Tuning an antibody against a phage repressor domain

The target is a bacteriophage CI repressor helix-turn-helix domain protein from Kordia: MNDRFKIAIKNSDLSTQKVAESIGLKANTLRKALLRNSLNDGYLILIEQNCGISRKWLKDGVKPIFVDSKENIIKRLIEQNTLEALDKFEKEKIIAYILLKEAEFLKIPAFQSLIDKIKVSAKISDIINRK

The starting antibody Fv, numbered sequentially along each chain, is: VH: EVQLVESGGGLIQPGGSLRLSCVVSGFTFSSSIMSWIRQAPGKGLEWVSVIHSIGVAFYADSVKGRFTISRDSSQNTLYLQMNSLRAEDTAVYYCARLNLKLDAWGQGTLVTVSS VL: DIQMTQSPSPLSASVGDRVTITCQASQDIEDDLNWYQQKPGKAPKLLIHDADKLYAGVPSRFSGSGSGTDFTFTISSLQPEDIATYYCQQRDLPIITFGGGTKVEIK

Computed backbone of the complex, before any changes:
């Protein structure tokens, strides 16, 4: 199990520390469980759900190594941590920051998609309300 | 300030069921790892169960199949459903936050299982 | 399963004494050991984590040491408010295991 875990983190931007933190463990605790091949199936599920490393890969060596693309795994971890941090800020302050950085945000494709979605929704609502 | 408040304890006959609640405040419950620990009268601490934020749960062998830990993040409440209760389940039940260590504890609620 | 053996129990000492409690794990747990204080009728309270790290707000007379299988908890100068039962605790995934406890009493 440990060698398969090392292969997974070498082929990703993950670290043993980041994986351990995502599942509520110390890095050394995770390392010991991996070396002893004693990692409980519940923790394999937690690793798969939070980090995208296949539990079949860890347990049995069955490919693919990742249940999601490397990019999607990293994106999910970033979004989770960011959402928790942003939830601590007043929404008005978040909006003010976006307005101050408008030109930078408009260059982000995901932000453009949100703008387009809002425009479509507003146009549909306007058509419905006139009729 | 972190607060954990257990409730739902009481006297129950063997074979009965009881649901404990733990209402939390002062920290982000939705991302927390939560645990139940019990202490029989005059005895030591015994871990009962733990639940992760995404609902993956683990149980002590002594309660597996009889107890169910659950959480409701909209109400900041941790639950312990206890079924098929036995005399040896008599204890004070504590809820606690697991942040690599049990760093916050409630005051406990007493469950007495007796004929 | 990892067994935790805690000694002595009980322990009687005078105010001002150096008090030492030991905890022994049946397997190497490195530094994955925590110490808790429980006063009569109260919930447990974390004192020491990761064998030797003092939790925030805990008085400096409390300390921990050890690694592997043998761990020591020390009160450098026993105070009257330190009358309590002390527990060591480790985590053997997914299981959390406590020692049997050491009740500290004043002579």
């Amino acid at each position: 199990m440990n060698d398969r875990f090392k292969i997974a983190i070498k082929n990703s931007d993950l670290s043993t520390q980041k994986v351990a933190e995502s599942i509520g463990l110390k890095a050394n605790t995770l390392r010991k469980a991996l070396l002893r091949n004693s990692l409980n199936d519940g923790y394999l599920i937690l690793i798969e759900q939070n980090c995208g490393i296949s539990r079949k890969w860890l347990k049995d060596g069955v490919k693919p190594i990742f249940v999601d693309s490397k990019e999607n795994i990293i994106k999910r971890l970033i979004e989770q941590n960011t959402l928790e941090a942003l939830d601590k800020f007043e929404k008005e302050k978040i909006i003010a920051y976006i307005l101050l950085k408008e030109a930078e945000f408009l260059k982000i494709p995901a932000f453009q998609s949100l703008i387009d979605k809002i425009k479509v929704s507003a146009k549909i609502s306007d058509i419905i309300n006139r009729k | 300030e972190v607060q954990l408040v257990e409730s739902g304890g009481g006297l129950i006959q063997p074979g009965g069921s009881l649901r404990l609640s733990c209402v939390v405040s002062g920290f982000t419950f939705s991302s927390s790892i939560m645990s139940w620990i019990r202490q029989a009268p005059g005895k030591g601490l015994e871990w009962v169960s733990v639940i992760h934020s995404i609902g993956v749960a683990f149980y002590a062998d002594s309660v597996k199949g009889r107890f169910t830990i659950s959480r409701d993040s909209s109400q900041n409440t941790l639950y312990l459903q206890m079924n098929s209760l036995r005399a040896e389940d008599t204890a004070v039940y504590y809820c606690a936050r697991l942040n690599l260590k049990l760093d916050a504890w409630g005051q406990g609620t007493l469950v007495t299982v007796s004929s | 399963d990892i067994q935790m053996t805690q000694s002595p129990s009980p322990l009687s000492a005078s105010v001002g004494d150096r008090v030492t409690i030991t905890c022994q794990a049946s397997q190497d747990i490195e530094d994955d050991l925590n110490w808790y204080q429980q006063k009569p009728g109260k919930a447990p309270k974390l004192l020491i984590h990761d064998a030797d790290k003092l939790y925030a707000g805990v008085p400096s007379r409390f300390s921990g040491s050890g690694s592997g299988t043998d761990f020591t908890f020390t009160i450098s100068s026993l105070q009257p408010e330190d009358i309590a039962t002390y527990y060591c605790q480790q985590r053997d995934l997914p299981i959390i295991t406590f020692g049997g406890g050491t009740k500290v009493e004043i002579k």

All structures and binding outcomes here are computed, and none has been checked by experiment.

In CDR-L3, L:Arg91 hydrogen bonds to target Tyr43 and the backbone of Gly24 (H: and L: mark the antibody's heavy and light chains, and unprefixed residues are the target's). Does L:R91Q improve predicted binding?

Result: No, it stays roughly level, and the parent sequence is kept. Glutamine only grazes Gly24, Leu25 and Tyr43, so arginine's charge and hydrogen bonds appear dispensable.

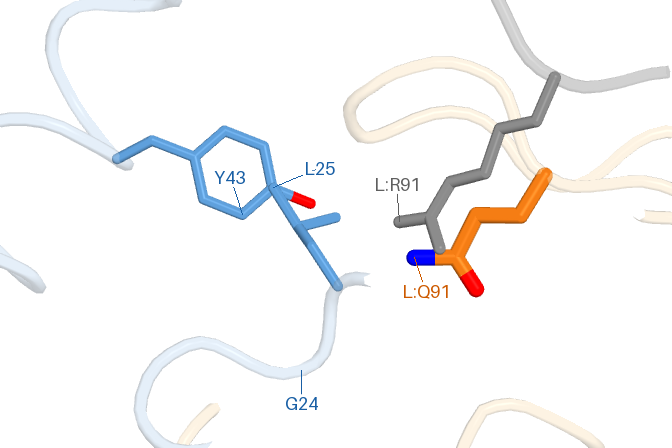
L:R91Q near Gly24, Leu25 and Tyr43, with the old side chain gray, the new one orange and target residues blue. Each close-up shows one of several predicted models, with close polar atoms joined by dashes; some don't hold up in repeat predictions, and the text doesn't count them.

If L:R91G, which removes that same side chain entirely, were the only change, would predicted binding hold steady?

Result: No, it decreases, and no reliable binding arrangement emerges. Glycine may leave a gap or make the loop too flexible.

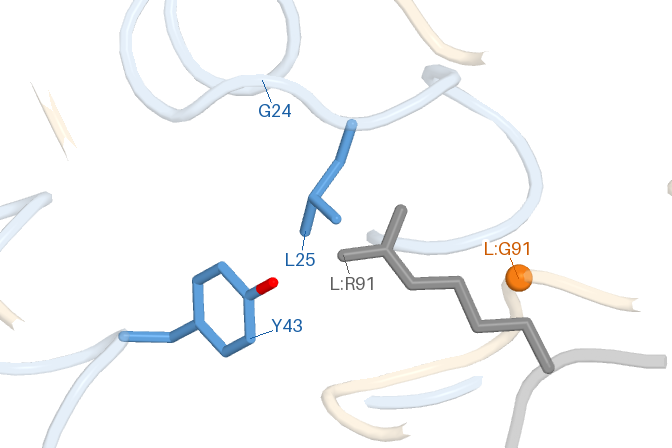
L:R91G near Gly24, Leu25 and Tyr43.

In CDR-H2, H:Ile54 rests against Leu46 and Gln49. Is the H:I54R mutant predicted to bind more tightly than the parent sequence?

Result: No, binding is essentially unchanged, and isoleucine stays. Arginine lies along Gln49 and hydrogen bonds to its backbone and to Asn50. Lost Leu46 contact and the like charge of nearby Arg76 may cancel those gains.

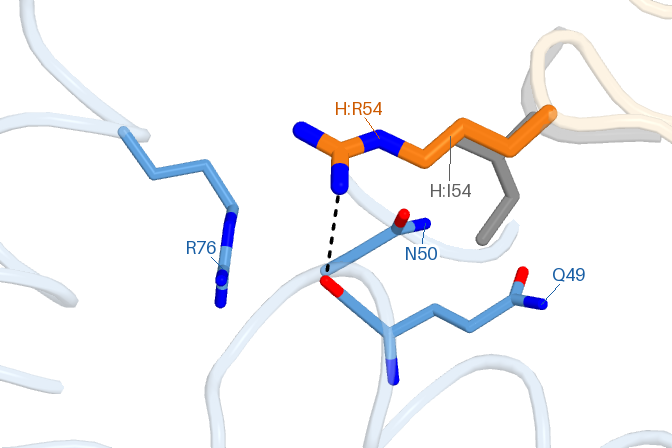
H:I54R near Gln49, Asn50 and Arg76, with the old binder overlaid on the new pose.

Back at L:Arg91, the partner of Gly24 and Tyr43, is L:R91Y harmful or helpful to the modelled complex?

Result: Harmful. The binder's placement becomes uncertain, perhaps because a rigid ring cannot adapt to this space as arginine and glutamine can.

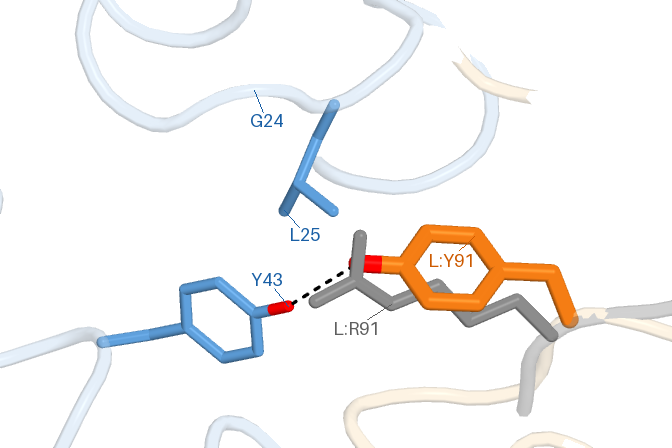
L:R91Y near Gly24, Leu25 and Tyr43.

Further along CDR-L3, L:Pro94 leans on Tyr43. Does L:P94L make the binder stick better in the model?

Result: No, binding stays about where it was, and the mutation is dropped. Leucine touches Gly24, Leu25 and Tyr43, and its backbone hydrogen bonds to Tyr43. H:His52 reaches Ser22 and Ile23, but L:Arg91 loses its Tyr43 bond and H:Phe58 leaves Asn40, suggesting an even trade.

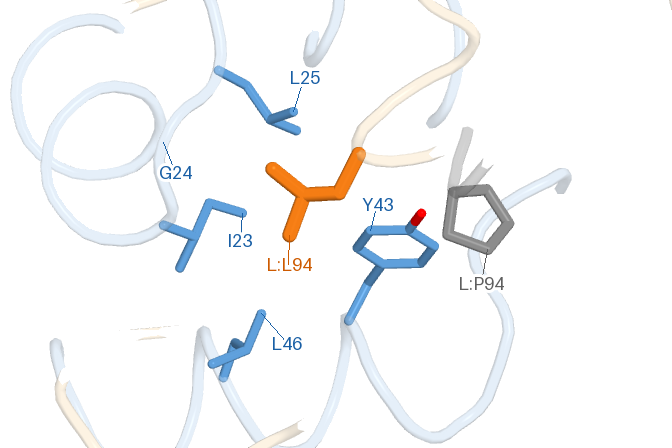
L:P94L near Gly24, Leu25 and Tyr43, with the old binder overlaid on the new pose.

H:Val56 in CDR-H2 sits against Gly42 and Leu46 on a target helix. Would predicted binding remain the same with H:V56E?

Result: No, it falls, with no dependable pose. This nonpolar patch probably cannot repay the cost of stripping water from a carboxylate.

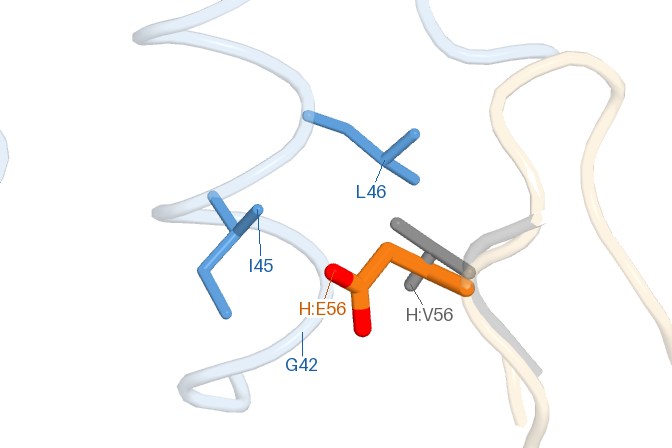
H:V56E overlaid on the parent's pose, near Gly42, Ile45 and Leu46.

L:Asp31 in CDR-L1 forms a salt bridge with Lys26, as do L:Asp32 and L:Asp50. Does L:D31R give tighter predicted binding?

Result: No, binding is weaker and the docking is uncertain. Reversing the charge likely turns attraction to the lysine into repulsion.

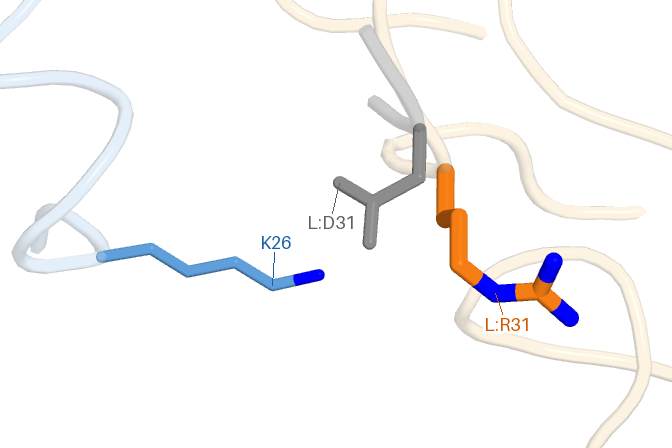
L:D31R near Lys26.

L:D31Q replaces the same salt-bridging aspartate with a neutral amide. Is it predicted to harm or help?

Result: Harmful, again without a trustworthy pose. Repulsion therefore cannot explain both mutants, and this parent sequence seems to need the negative charge itself.

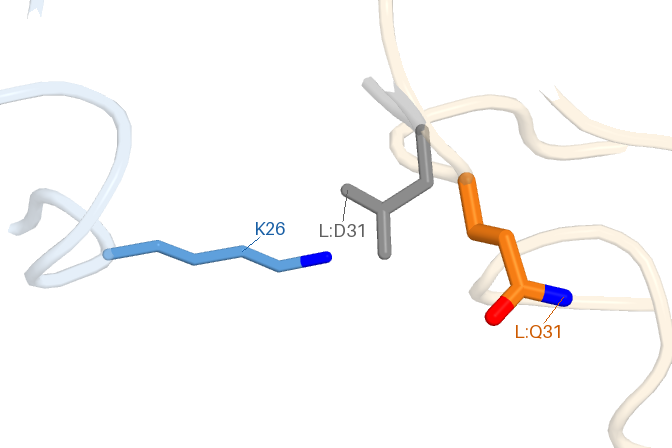
L:D31Q near Lys26.

L:R91S puts a small hydroxyl side chain where arginine bonds to Gly24 and Tyr43. Does it improve predicted binding?

Result: No, it makes binding worse, and the complex is poorly defined. Serine is probably too short. Taken together, the mutants at this position suggest a need for a fairly long, flexible, polar side chain.

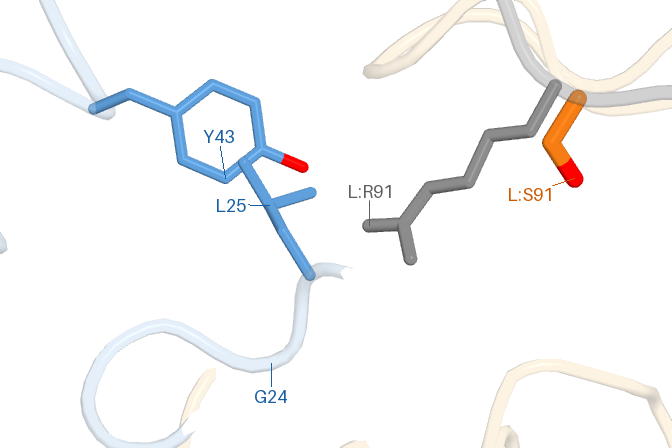
L:R91S near Gly24, Leu25 and Tyr43.

If L:P94D, replacing the proline that touches Tyr43, were the only difference, would predicted binding stay the same?

Result: No, it increases, and this mutant becomes the parent sequence. Aspartate hydrogen bonds to Asn40, which loses contact with H:Phe58, while L:Glu30 gains a salt bridge to Lys32. Since leucine brought no gain here, the benefit likely comes from the polar group rather than simply from removing proline.

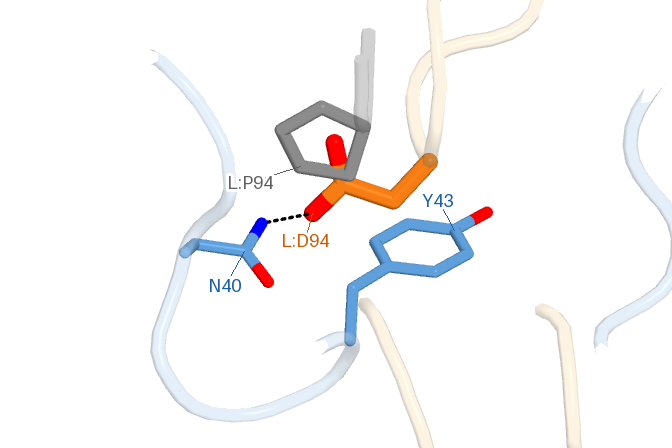
L:P94D near Asn40 and Tyr43.

With L:Asp94 in place, L:Arg91 still bonds to Gly24 and Tyr43. Is L:R91Q predicted to bind more tightly than this parent sequence?

Result: Yes, and it is carried forward. Glutamine again makes only faint contact, but the backbone of L:Asp94 now hydrogen bonds to Tyr43. The smaller side chain may let the altered loop settle. A mutation that is neutral in one background can help in another.

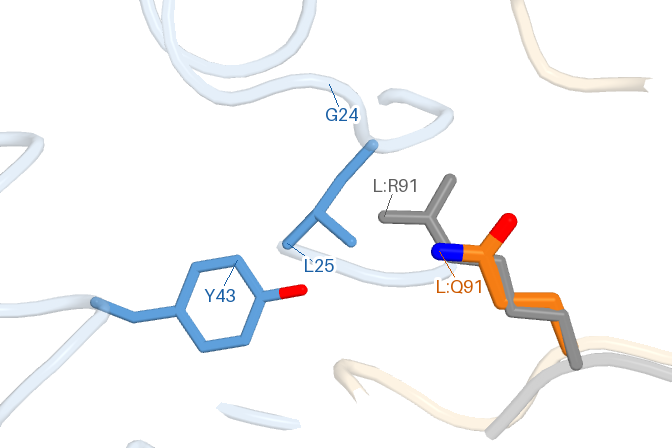
L:R91Q in the L:P94D background, near Gly24, Leu25 and Tyr43.

Next door to the new aspartate, L:Leu93 nestles against Leu25 and Tyr43, with a backbone hydrogen bond to the latter. Is L:L93N harmful or helpful in the model?

Result: Helpful, so it joins the parent sequence. Asparagine touches Leu39 and hydrogen bonds to the backbone of Ser38 and Asn40. L:Gln91 now bonds to Tyr43, H:Phe58 regains Asn40 and L:Glu30 meets Asn28, though the L:Glu30 salt bridge and the contacts between L:Asp94 and Tyr43 disappear. A short amide seems well matched to this target loop's available backbone groups.

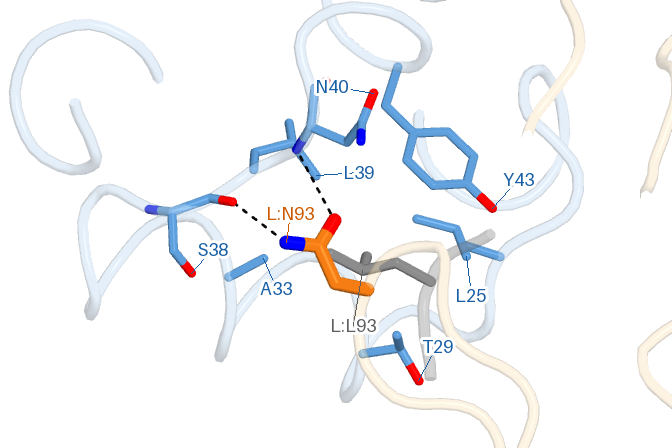
L:L93N near Leu25, Ser38, Leu39, Asn40 and Tyr43.

L:Asn93 now holds the backbone on either side of Leu39. Does L:N93P strengthen predicted binding?

Result: No, it makes binding far worse, leaving no credible pose. Proline cannot donate hydrogen bonds, and its ring may also distort CDR-L3.

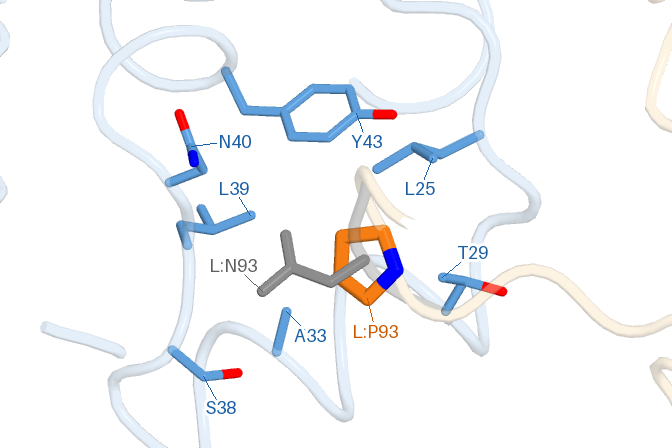
L:N93P near Ser38, Leu39 and Asn40.

In CDR-H3, H:Leu100 covers Gly24, Leu25 and Lys26. Would predicted binding be unchanged by H:L100D?

Result: No, it drops sharply, and the model finds no convincing placement. Despite the nearby lysine, this spot apparently calls for nonpolar contact, and aspartate may end up partly buried without a partner.

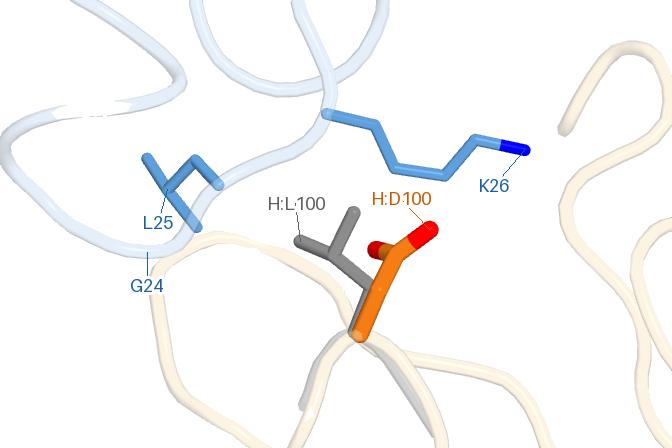
H:L100D overlaid on the parent's pose, near Gly24, Leu25 and Lys26.

L:N93Q lengthens the amide that bonds to Ser38 and Asn40 by one carbon. Does this mutant bind more tightly in the prediction?

Result: No, binding is much weaker. Glutamine keeps both backbone partners and adds contact with Tyr43, while L:Gln91 loses its Tyr43 bond, H:Phe58 leaves Leu46 and L:Asp94 sits less snugly against Asn40. The extra length may displace neighbors, but the contacts do not explain so large a loss.

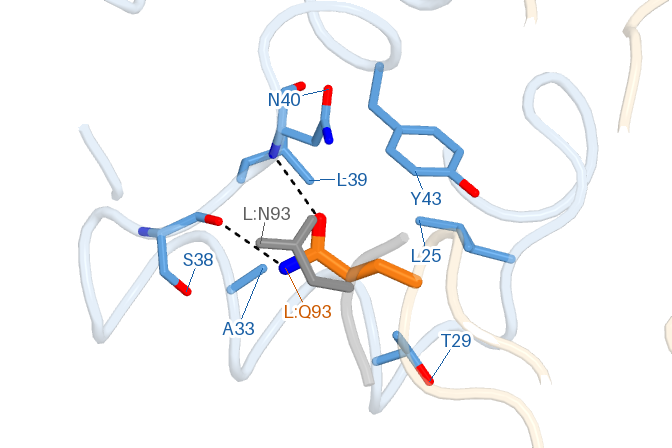
L:N93Q near Ser38, Leu39, Asn40 and Tyr43.

L:Asp50 in CDR-L2 forms a salt bridge with Lys26. Is L:D50E, which keeps the charge, expected to harm or help?

Result: Very harmful, with no well-defined complex. The longer side chain probably misplaces the carboxylate or crowds its surroundings, so charge alone is not enough.

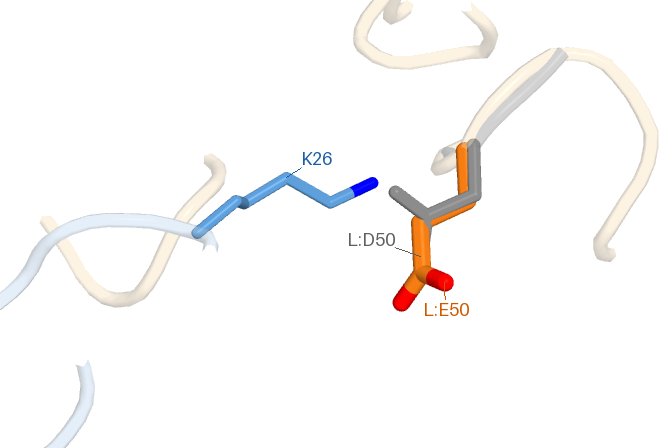
L:D50E overlaid on the parent's pose, near Lys26.

In CDR-L1, L:Glu30 touches Asn28 and hydrogen bonds to it. Does L:E30F improve predicted binding?

Result: Yes, and the mutation is kept. The ring lies against Asn28, and L:Gln27 gains a hydrogen bond to Lys32. Both L:Asp31 and L:Asp32 lose their salt bridges to Lys26, so a broader contact surface and a shifted loop may outweigh pairings that seemed important earlier.

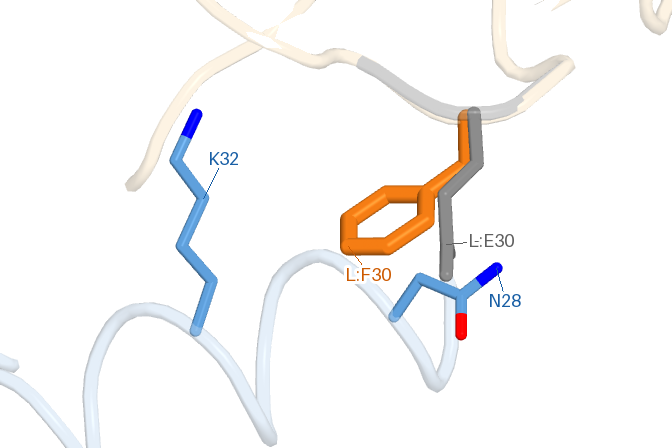
L:E30F near Asn28 and Lys32, with the old binder overlaid on the new pose.

The best design carries light-chain E30F+R91Q+L93N+P94D. It has a confidently modelled interface and is predicted to bind far better than the starting antibody: VH: EVQLVESGGGLIQPGGSLRLSCVVSGFTFSSSIMSWIRQAPGKGLEWVSVIHSIGVAFYADSVKGRFTISRDSSQNTLYLQMNSLRAEDTAVYYCARLNLKLDAWGQGTLVTVSS VL: DIQMTQSPSPLSASVGDRVTITCQASQDIFDDLNWYQQKPGKAPKLLIHDADKLYAGVPSRFSGSGSGTDFTFTISSLQPEDIATYYCQQQDNDIITFGGGTKVEIK

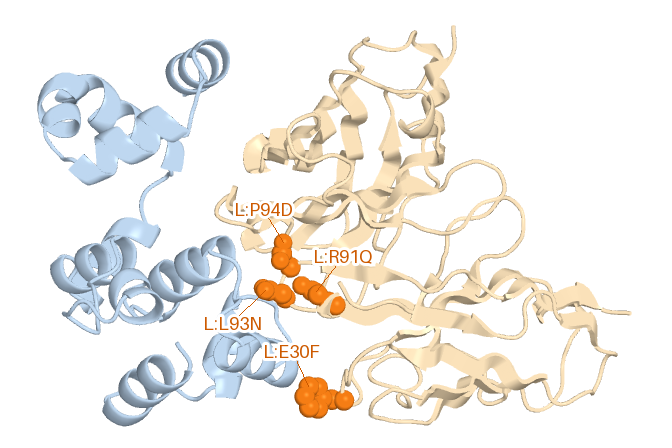
The final complex, with the target pale blue, the binder pale orange and the changed side chains as orange spheres.

For this target, the predictions favor nonpolar contacts from the heavy chain and precisely sized polar ones from the light chain. H:His52, H:Ile54, H:Val56 and H:Phe58 cover the surface around Gly42, Tyr43 and Leu46, while H:Leu100 covers Gly24 through Lys26. Acidic replacements at H:56 and H:100 are best avoided, although H:54 tolerates arginine.

In CDR-L3, the models favor L:Gln91 for Tyr43, L:Asn93 for the Ser38 and Asn40 backbone, and L:Asp94 for Asn40. They disfavor glycine, serine or tyrosine at L:91, and proline or glutamine at L:93. Nearby, L:Phe30 suits Asn28, while L:Gln27 and L:Asp92 engage Lys32.

Lys26 is best served by aspartate at L:50, where even glutamate fares badly. Keeping L:Asp31 is also prudent, since both replacements lower predicted binding in the starting antibody, though its salt bridge is absent from the final model.